# Varying a nanobody against the ribosomal silencing factor RsfS

The starting design was a nanobody modelled against RsfS from a Bacteroidota bacterium, with CDR2 lying across the target's strands and CDR3 beside a helix. Binding was never measured: all structures and outcomes here were computed.

Target sequence: MVNEAENDSRQLVDAVVAAMEDKKGLDILFIDFSGMPNTVARYFVICHGNSNTHVNTLADGVIDGARIKTGFKPWNKEGYENAEWILLDYADVVVHIFQETARRFYNLEELWADMEVTKVESKQ

Starting nanobody: QVQLQESGGGLVQAGGSLRLSCAASGISISGKPLAWYRQTPGKQRERIAIITLGGYALYVDSVKGRFTISRDDAKNTMYLQMNSLIPEDTAVYYCNLMEVEPGEPTEFWGRGTQVTVSS

The predicted pose of the binder on its target:
Amino acid sequence: MVNEAENDSRQLVDAVVAAMEDKKGLDILFIDFSGMPNTVARYFVICHGNSNTHVNTLADGVIDGARIKTGFKPWNKEGYENAEWILLDYADVVVHIFQETARRFYNLEELWADMEVTKVESKQ
Amino acid sequence: QVQLQESGGGLVQAGGSLRLSCAASGISISGKPLAWYRQTPGKQRERIAIITLGGYALYVDSVKGRFTISRDDAKNTMYLQMNSLIPEDTAVYYCNLMEVEPGEPTEFWGRGTQVTVSS
């Protein structure tokens, strides 16, 4: 049976990554949980910005870019007040945008270092 | 003047449950991520759960499905519900809050509460 939701989730990841690149997001990566049973999300997409303003710009860019390319809106969003860690919840895809200090402190990537991680190469 | 105070620890039989609380004073937890850590003697302190300002929870594999982190911002309190406890869960449990504003990050830690799981 073909899973149409799985194709939509990957299209969303690609749109999010493109929007992060467009807004100069740093150290963009995504984690694929498809090989794990009973996961809460299918993908995490993670990057950081170098200021609270940059983090806000990244979050707005992701929302706009994802809507234009896929039509999806986040089910929930949080963290805009201080922009230390903005989370955009698209259910199967969860987007995490940090300031660099928060990213290093919370270090979400360490929790799933054994999962399939795709690091998006920076374009100069 | 910022204080985090854990409570709810104690001795429990394997398979049992405990609920830990972390009450904050001198700072609001609203708008801030929170975490639970644990430490056994001779080992590094291990982060076991994170909860975002909006309630999204993340867990290490060893506690996933057994522990539930939650927050009540109105009571300025975070919780850890611990079910199906095993002797390997024996540790001192600490709550943690990171304050990023207004500049360099500052961490606040509780004094810890002992959880002992007997076989």

Numbering runs sequentially along each chain, without an antibody scheme, and residues belong to the nanobody unless labelled as the target's. In CDR2, I50 and T52 rested on target W85, while Y56 and L58 covered a largely hydrophobic patch. Framework R47 hydrogen-bonded to the backbone of target Y106 and N107. Each variant was compared with the baseline, the best design up to that point.

## 1. G54H and M98I

G54 in CDR2 made a backbone hydrogen bond to target E78, and M98 in CDR3 lay against target F105 and Y106. Once G54H and M98I were introduced, the predicted interaction weakened greatly, and both were discarded. The variant could not be placed reliably on the target, leaving the responsibility of each change unknown.

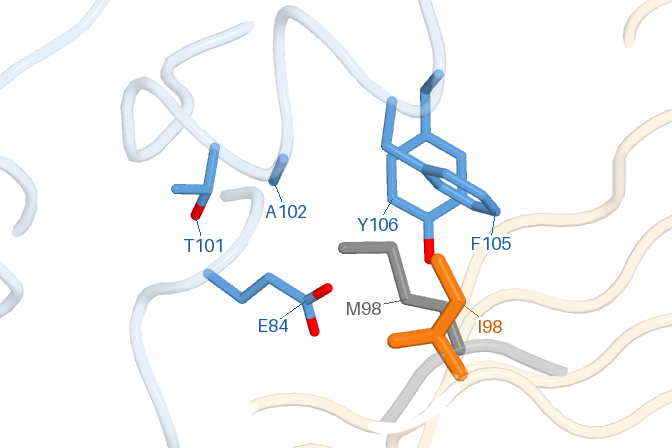
M98I is overlaid on the baseline pose near target F105 and Y106, with the old side chain gray, the new one orange and target residues blue. Dashes in these pictures mark polar contacts in a single prediction; the description keeps to bonds found in a majority of the models.

## 2. T52N, Y56Q and V100K

T52 hydrogen-bonded to target E78, Y56 contacted target L87 and V94, and V100 in CDR3 touched target E84. Under T52N, Y56Q and V100K, predicted affinity went down sharply, so the baseline stood. No dependable pose emerged. Glutamine may have been a poor partner for two aliphatic side chains, but its effect was not isolated.

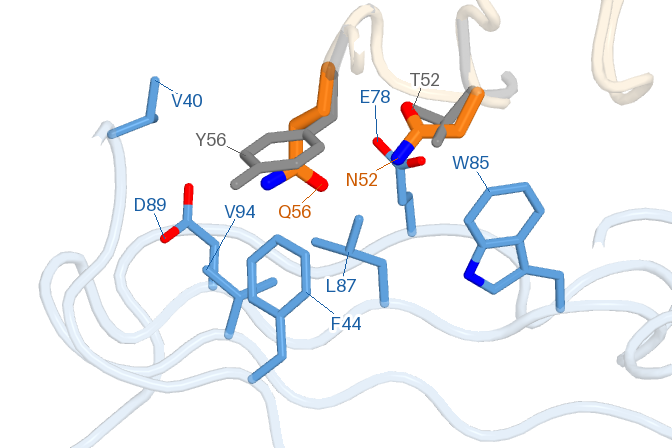
Y56Q and T52N are overlaid on the baseline pose near target E78, W85, L87 and V94.

## 3. L58I and M98G

L58 sat among target F44, L108 and W112, and M98 against target F105 and Y106. The variant carrying L58I and M98G was predicted to bind much more strongly and became the baseline.

I58 kept the same partners. G98 only grazed the aromatic pair, while V100 gained contact with target F105. Removing the methionine side chain may have let CDR3 settle against the helix, although the two changes shared the result.

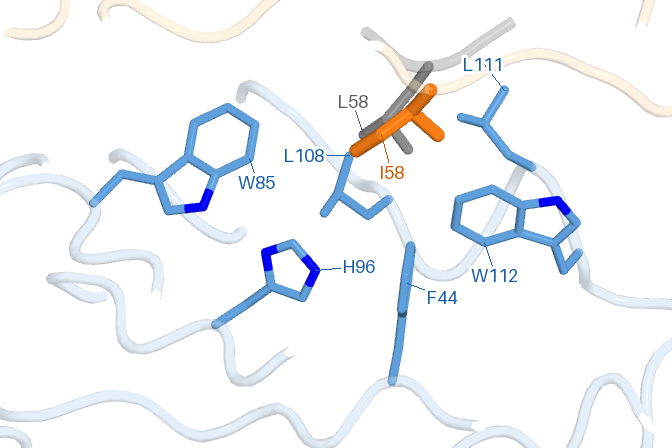
L58I is shown among target F44, W85, L108 and W112.

## 4. I58L, G98M and E107D

I58 occupied the hydrophobic patch, G98 skimmed target F105 and Y106, and E107 in CDR3 leaned on target F105. Under I58L, G98M and E107D, the modelled interface became much weaker, and the changes were dropped.

This variant, which amounted to the starting design with a shorter acid at 107, had no reliable pose. Undoing the previous gain could account for part of the loss, and aspartate may have added to it.

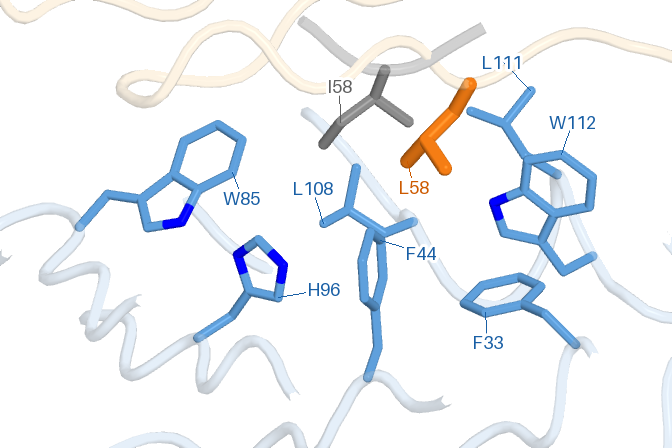
I58L is shown near target F44, L108 and W112.

## 5. L53I

In the baseline, L53 of CDR2 touched target G79. With L53I introduced, the predicted interaction weakened, and leucine was retained. Isoleucine made only marginal contact with target E78 and G79. Its branch next to the backbone may have fitted this loop less comfortably.

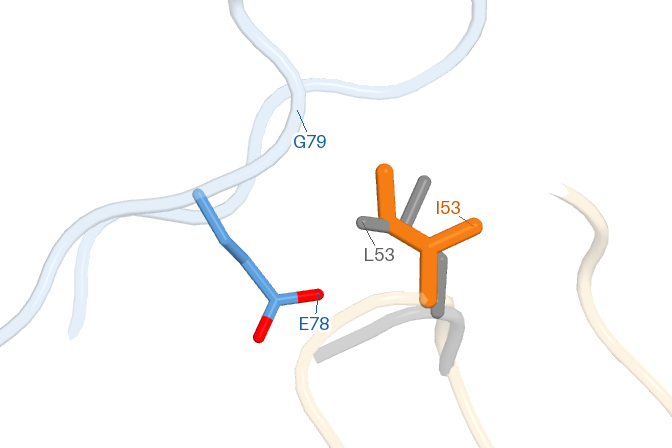
L53I is shown beside target E78 and G79.

## 6. G98Q

G98, lacking a side chain, made little contact with target F105 and Y106. Under G98Q, computed affinity fell steeply, so glycine stayed.

Glutamine pressed against both rings, but V100 lost its contact with target T101. As with methionine, filling this space probably kept the neighbouring part of CDR3 from seating well. More contact at one position did not mean a better interface.

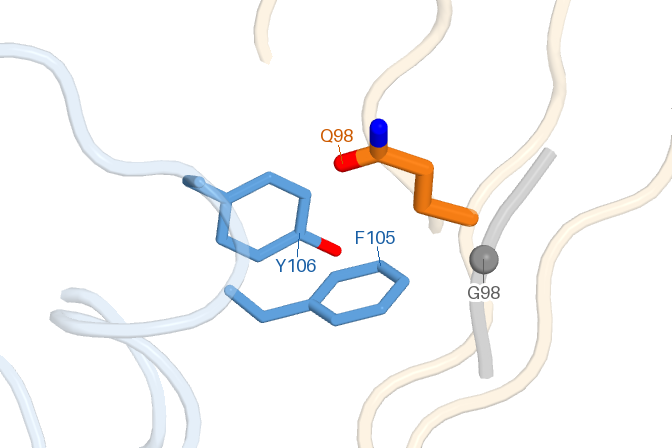
G98Q is shown facing target F105 and Y106.

## 7. P33Y and Y56L

P33 in CDR1 lay against target W85 and Y106, and Y56 against target L87 and V94. The P33Y and Y56L variant was expected to bind far more weakly than the baseline and was set aside. Its position on the target was uncertain. Tyrosine may have crowded the aromatic rings, or leucine may have covered the strands less well.

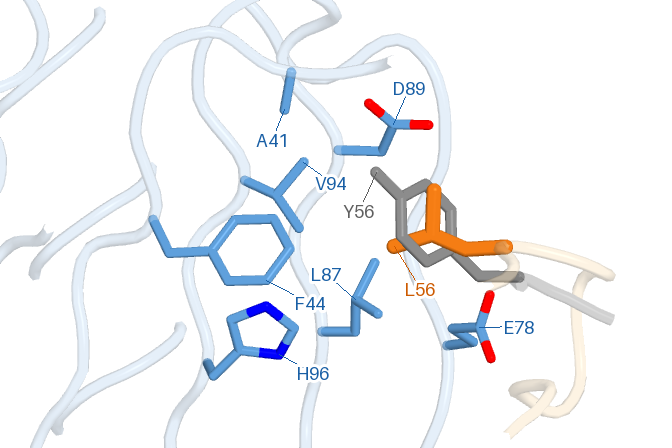
Y56L is shown near target L87, D89 and V94.

## 8. E107W

E107 rested against target F105. Under E107W, the predicted interface became far weaker, and the change was rejected. No trustworthy pose was found. Although aromatic rings often associate favorably, placing tryptophan near this phenylalanine brought no benefit, and the contacts offered no explanation.

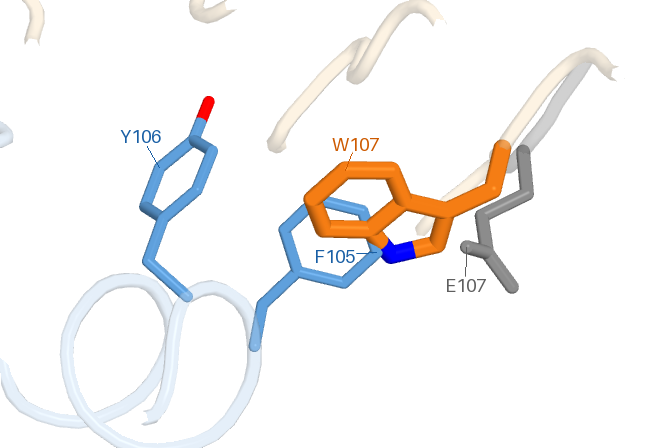
E107W is overlaid on the baseline pose beside target F105 and Y106.

## 9. L53E, V100Y and E101Q

L53 touched target G79, V100 nestled among target T101, A102, F105 and Y106, and E101 had no consistent partner. Once L53E, V100Y and E101Q were introduced, the modelled interaction weakened greatly, leaving the baseline in place.

E53 hydrogen-bonded to the backbone of target G79 but approached the like charge of target E78. Y100 hydrogen-bonded to target T101 and touched target E84 and A102, yet lost both aromatic partners. Q101 merely brushed target E84, and I50 parted from target Y106. Repulsion and lost hydrophobic contact plausibly outweighed the new hydrogen bonds.

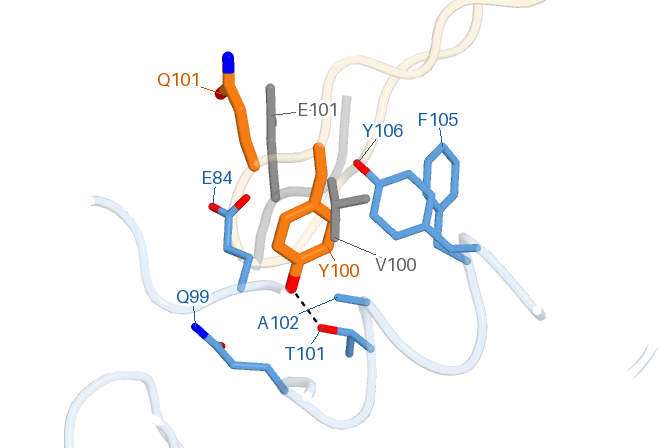
V100Y and E101Q are shown near target E84, T101, A102 and F105.

## 10. L53A, I58L and P102D

L53 contacted target G79, I58 met target F44, L108 and W112, and P102 in CDR3 had no lasting contact. Under L53A, I58L and P102D, predicted affinity went up, and all three entered the baseline.

A53 only grazed target E78, and L58 added target W85 to its partners. D102 formed a backbone hydrogen bond to target E84, despite their like charges. Elsewhere, Y56 reached target D89, K64 reached target M36 and the Y59 backbone bonded to target W112, while I50 left target W85 and Y106. No single change could be credited, but leucine's successful return suggested that M98G had driven the earlier gain.

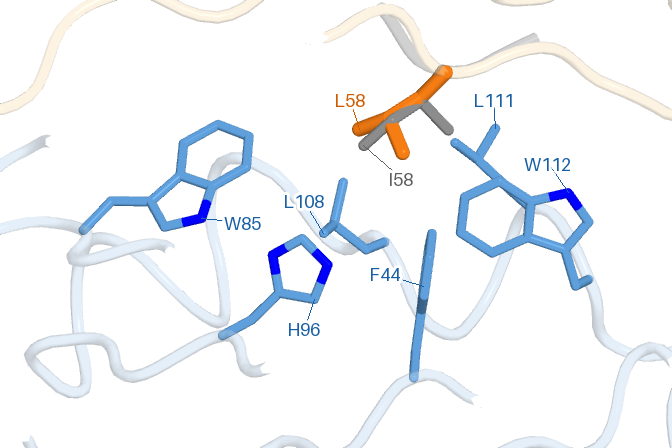
I58L is shown with target F44, W85, L108 and W112.

## 11. G54R and G103E

G54 and G103 made backbone hydrogen bonds to target E78 and E84, respectively. The G54R and G103E variant was predicted to bind much more weakly and was not kept.

R54 preserved its bond and added one to the backbone of target K77, but E103 lost its bond and made only glancing contacts. I50 gained partners, whereas R47, L58 and Y59 lost target L111, W85 and W112, respectively. Replacing the glycines may have shifted how the loops sat.

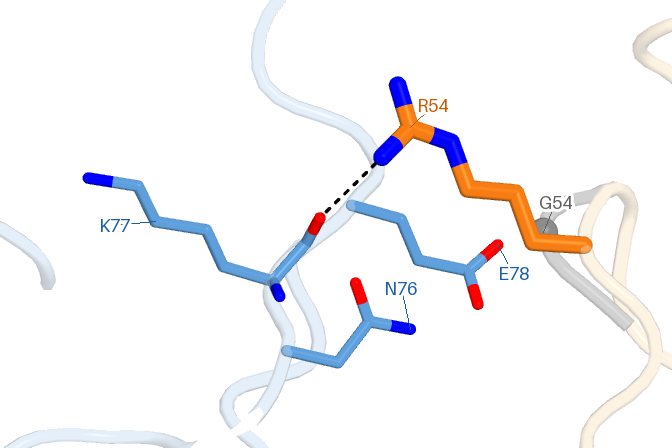
G54R is shown beside target N76, K77 and E78.

## 12. Y56M, E99R and V100I

Y56 covered target L87, D89 and V94, E99 skirted target F105 and Y106, and V100 met target E84, A102, F105 and Y106. Under Y56M, E99R and V100I, the computed interface became much weaker, and none was retained.

M56 kept its partners and added target V40, R99 found no stable contact, and I100 lost target Y106. Backbone hydrogen bonds from G98 to target Y106 and from D102 to target E84 disappeared, as did contact between L58 and target W85. The pattern suggested that CDR3 had been displaced.

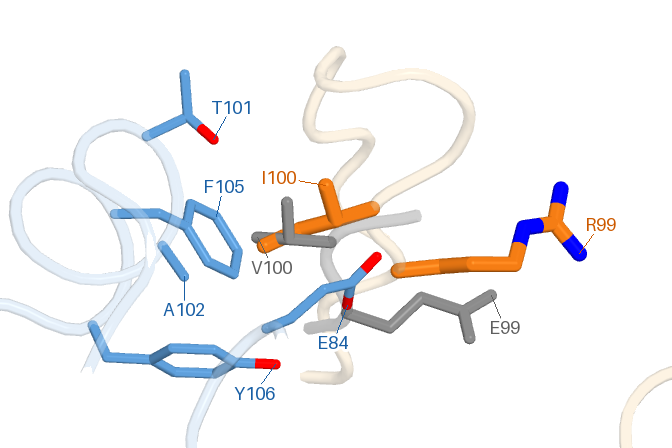
V100I and E99R are shown near target E84, A102, F105 and Y106.

## 13. E107M

E107 still lay against target F105. With E107M introduced, the predicted interaction weakened substantially, so glutamate remained. Methionine preserved that contact, and Y56 lost target D89, which hardly explained so large an effect. Given the results with aspartate and tryptophan, glutamate's length and charge may both have mattered.

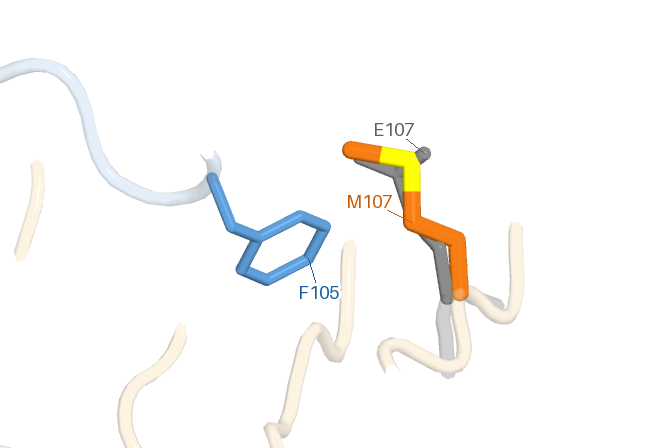
E107M is shown beside target F105.

## 14. P33L, Y59P and E107L

P33 contacted target W85 and Y106, Y59 in CDR2 made a backbone hydrogen bond to target W112, and E107 touched target F105. Under P33L, Y59P and E107L, predicted affinity dropped sharply, and the baseline held.

The model gave no credible pose. Proline lacks a backbone NH and may have distorted the chain at 59, but the other two positions had also featured in earlier losses.

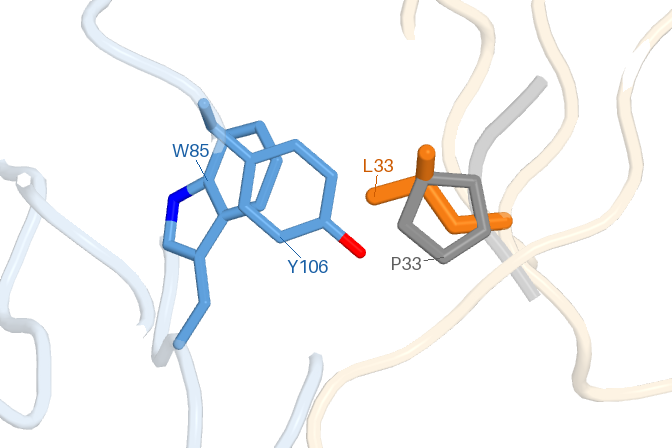
P33L is shown near target W85 and Y106.

## 15. Y59I

Y59 engaged target W112 through its backbone. The Y59I variant was expected to bind more strongly and became the baseline.

I59 lost that hydrogen bond and only brushed target M36 and W112, while R47 gained a salt bridge with target E110. The benefit was therefore probably indirect, perhaps a small repositioning that brought those charges together.

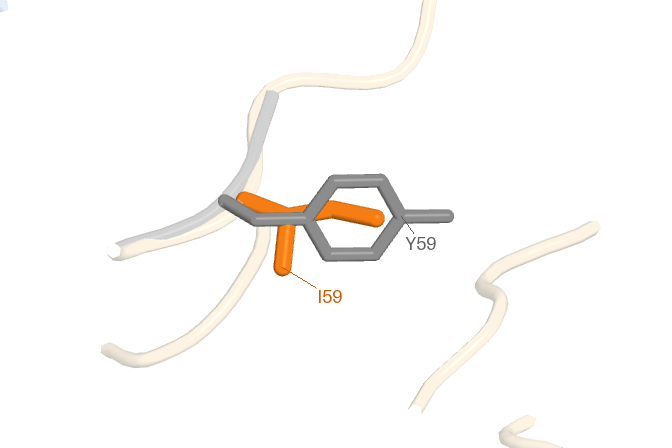
Y59I is shown with no target residue close enough to be drawn.

## The final design and the target's preferences

The last variant was the best overall, carrying L53A, Y59I, M98G and P102D. It had a confidently modelled interface and was predicted to bind far better than the starting design.

Final nanobody: QVQLQESGGGLVQAGGSLRLSCAASGISISGKPLAWYRQTPGKQRERIAIITAGGYALIVDSVKGRFTISRDDAKNTMYLQMNSLIPEDTAVYYCNLGEVEDGEPTEFWGRGTQVTVSS

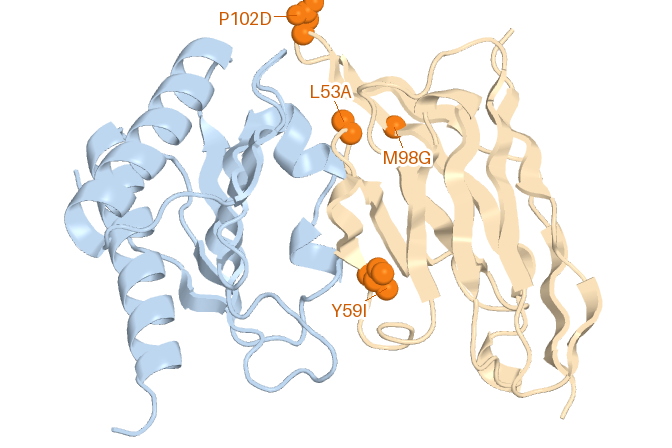
The final complex shows the target in pale blue, the nanobody in pale orange and side chains differing from the start as orange spheres.

The predictions favored hydrophobic coverage of the target's strands and adjoining patch: tyrosine at 56 over target L87 and V94, leucine or isoleucine at 58 against target F44, L108 and W112, and proline at 33 against target W85 and Y106. Beside the helix bearing target F105 and Y106, they favored small residues, with glycine at 98 and valine at 100.

Polar contacts completed the modelled interface. T52 and the G54 backbone held target E78, the D102 backbone met target E84, and R47 engaged the backbone of target Y106 and N107 and the charge of target E110. Isoleucine was preferred to tyrosine at 59, and alanine sufficed at 53.

The clearest changes to avoid were glutamine at 98, isoleucine at 53 and bulky hydrophobic replacements for E107, each predicted to weaken binding on its own. Replacing P33, G54, Y56, V100 or G103, or placing an acid at 53 beside target E78, also fared poorly, though only in combination with other changes.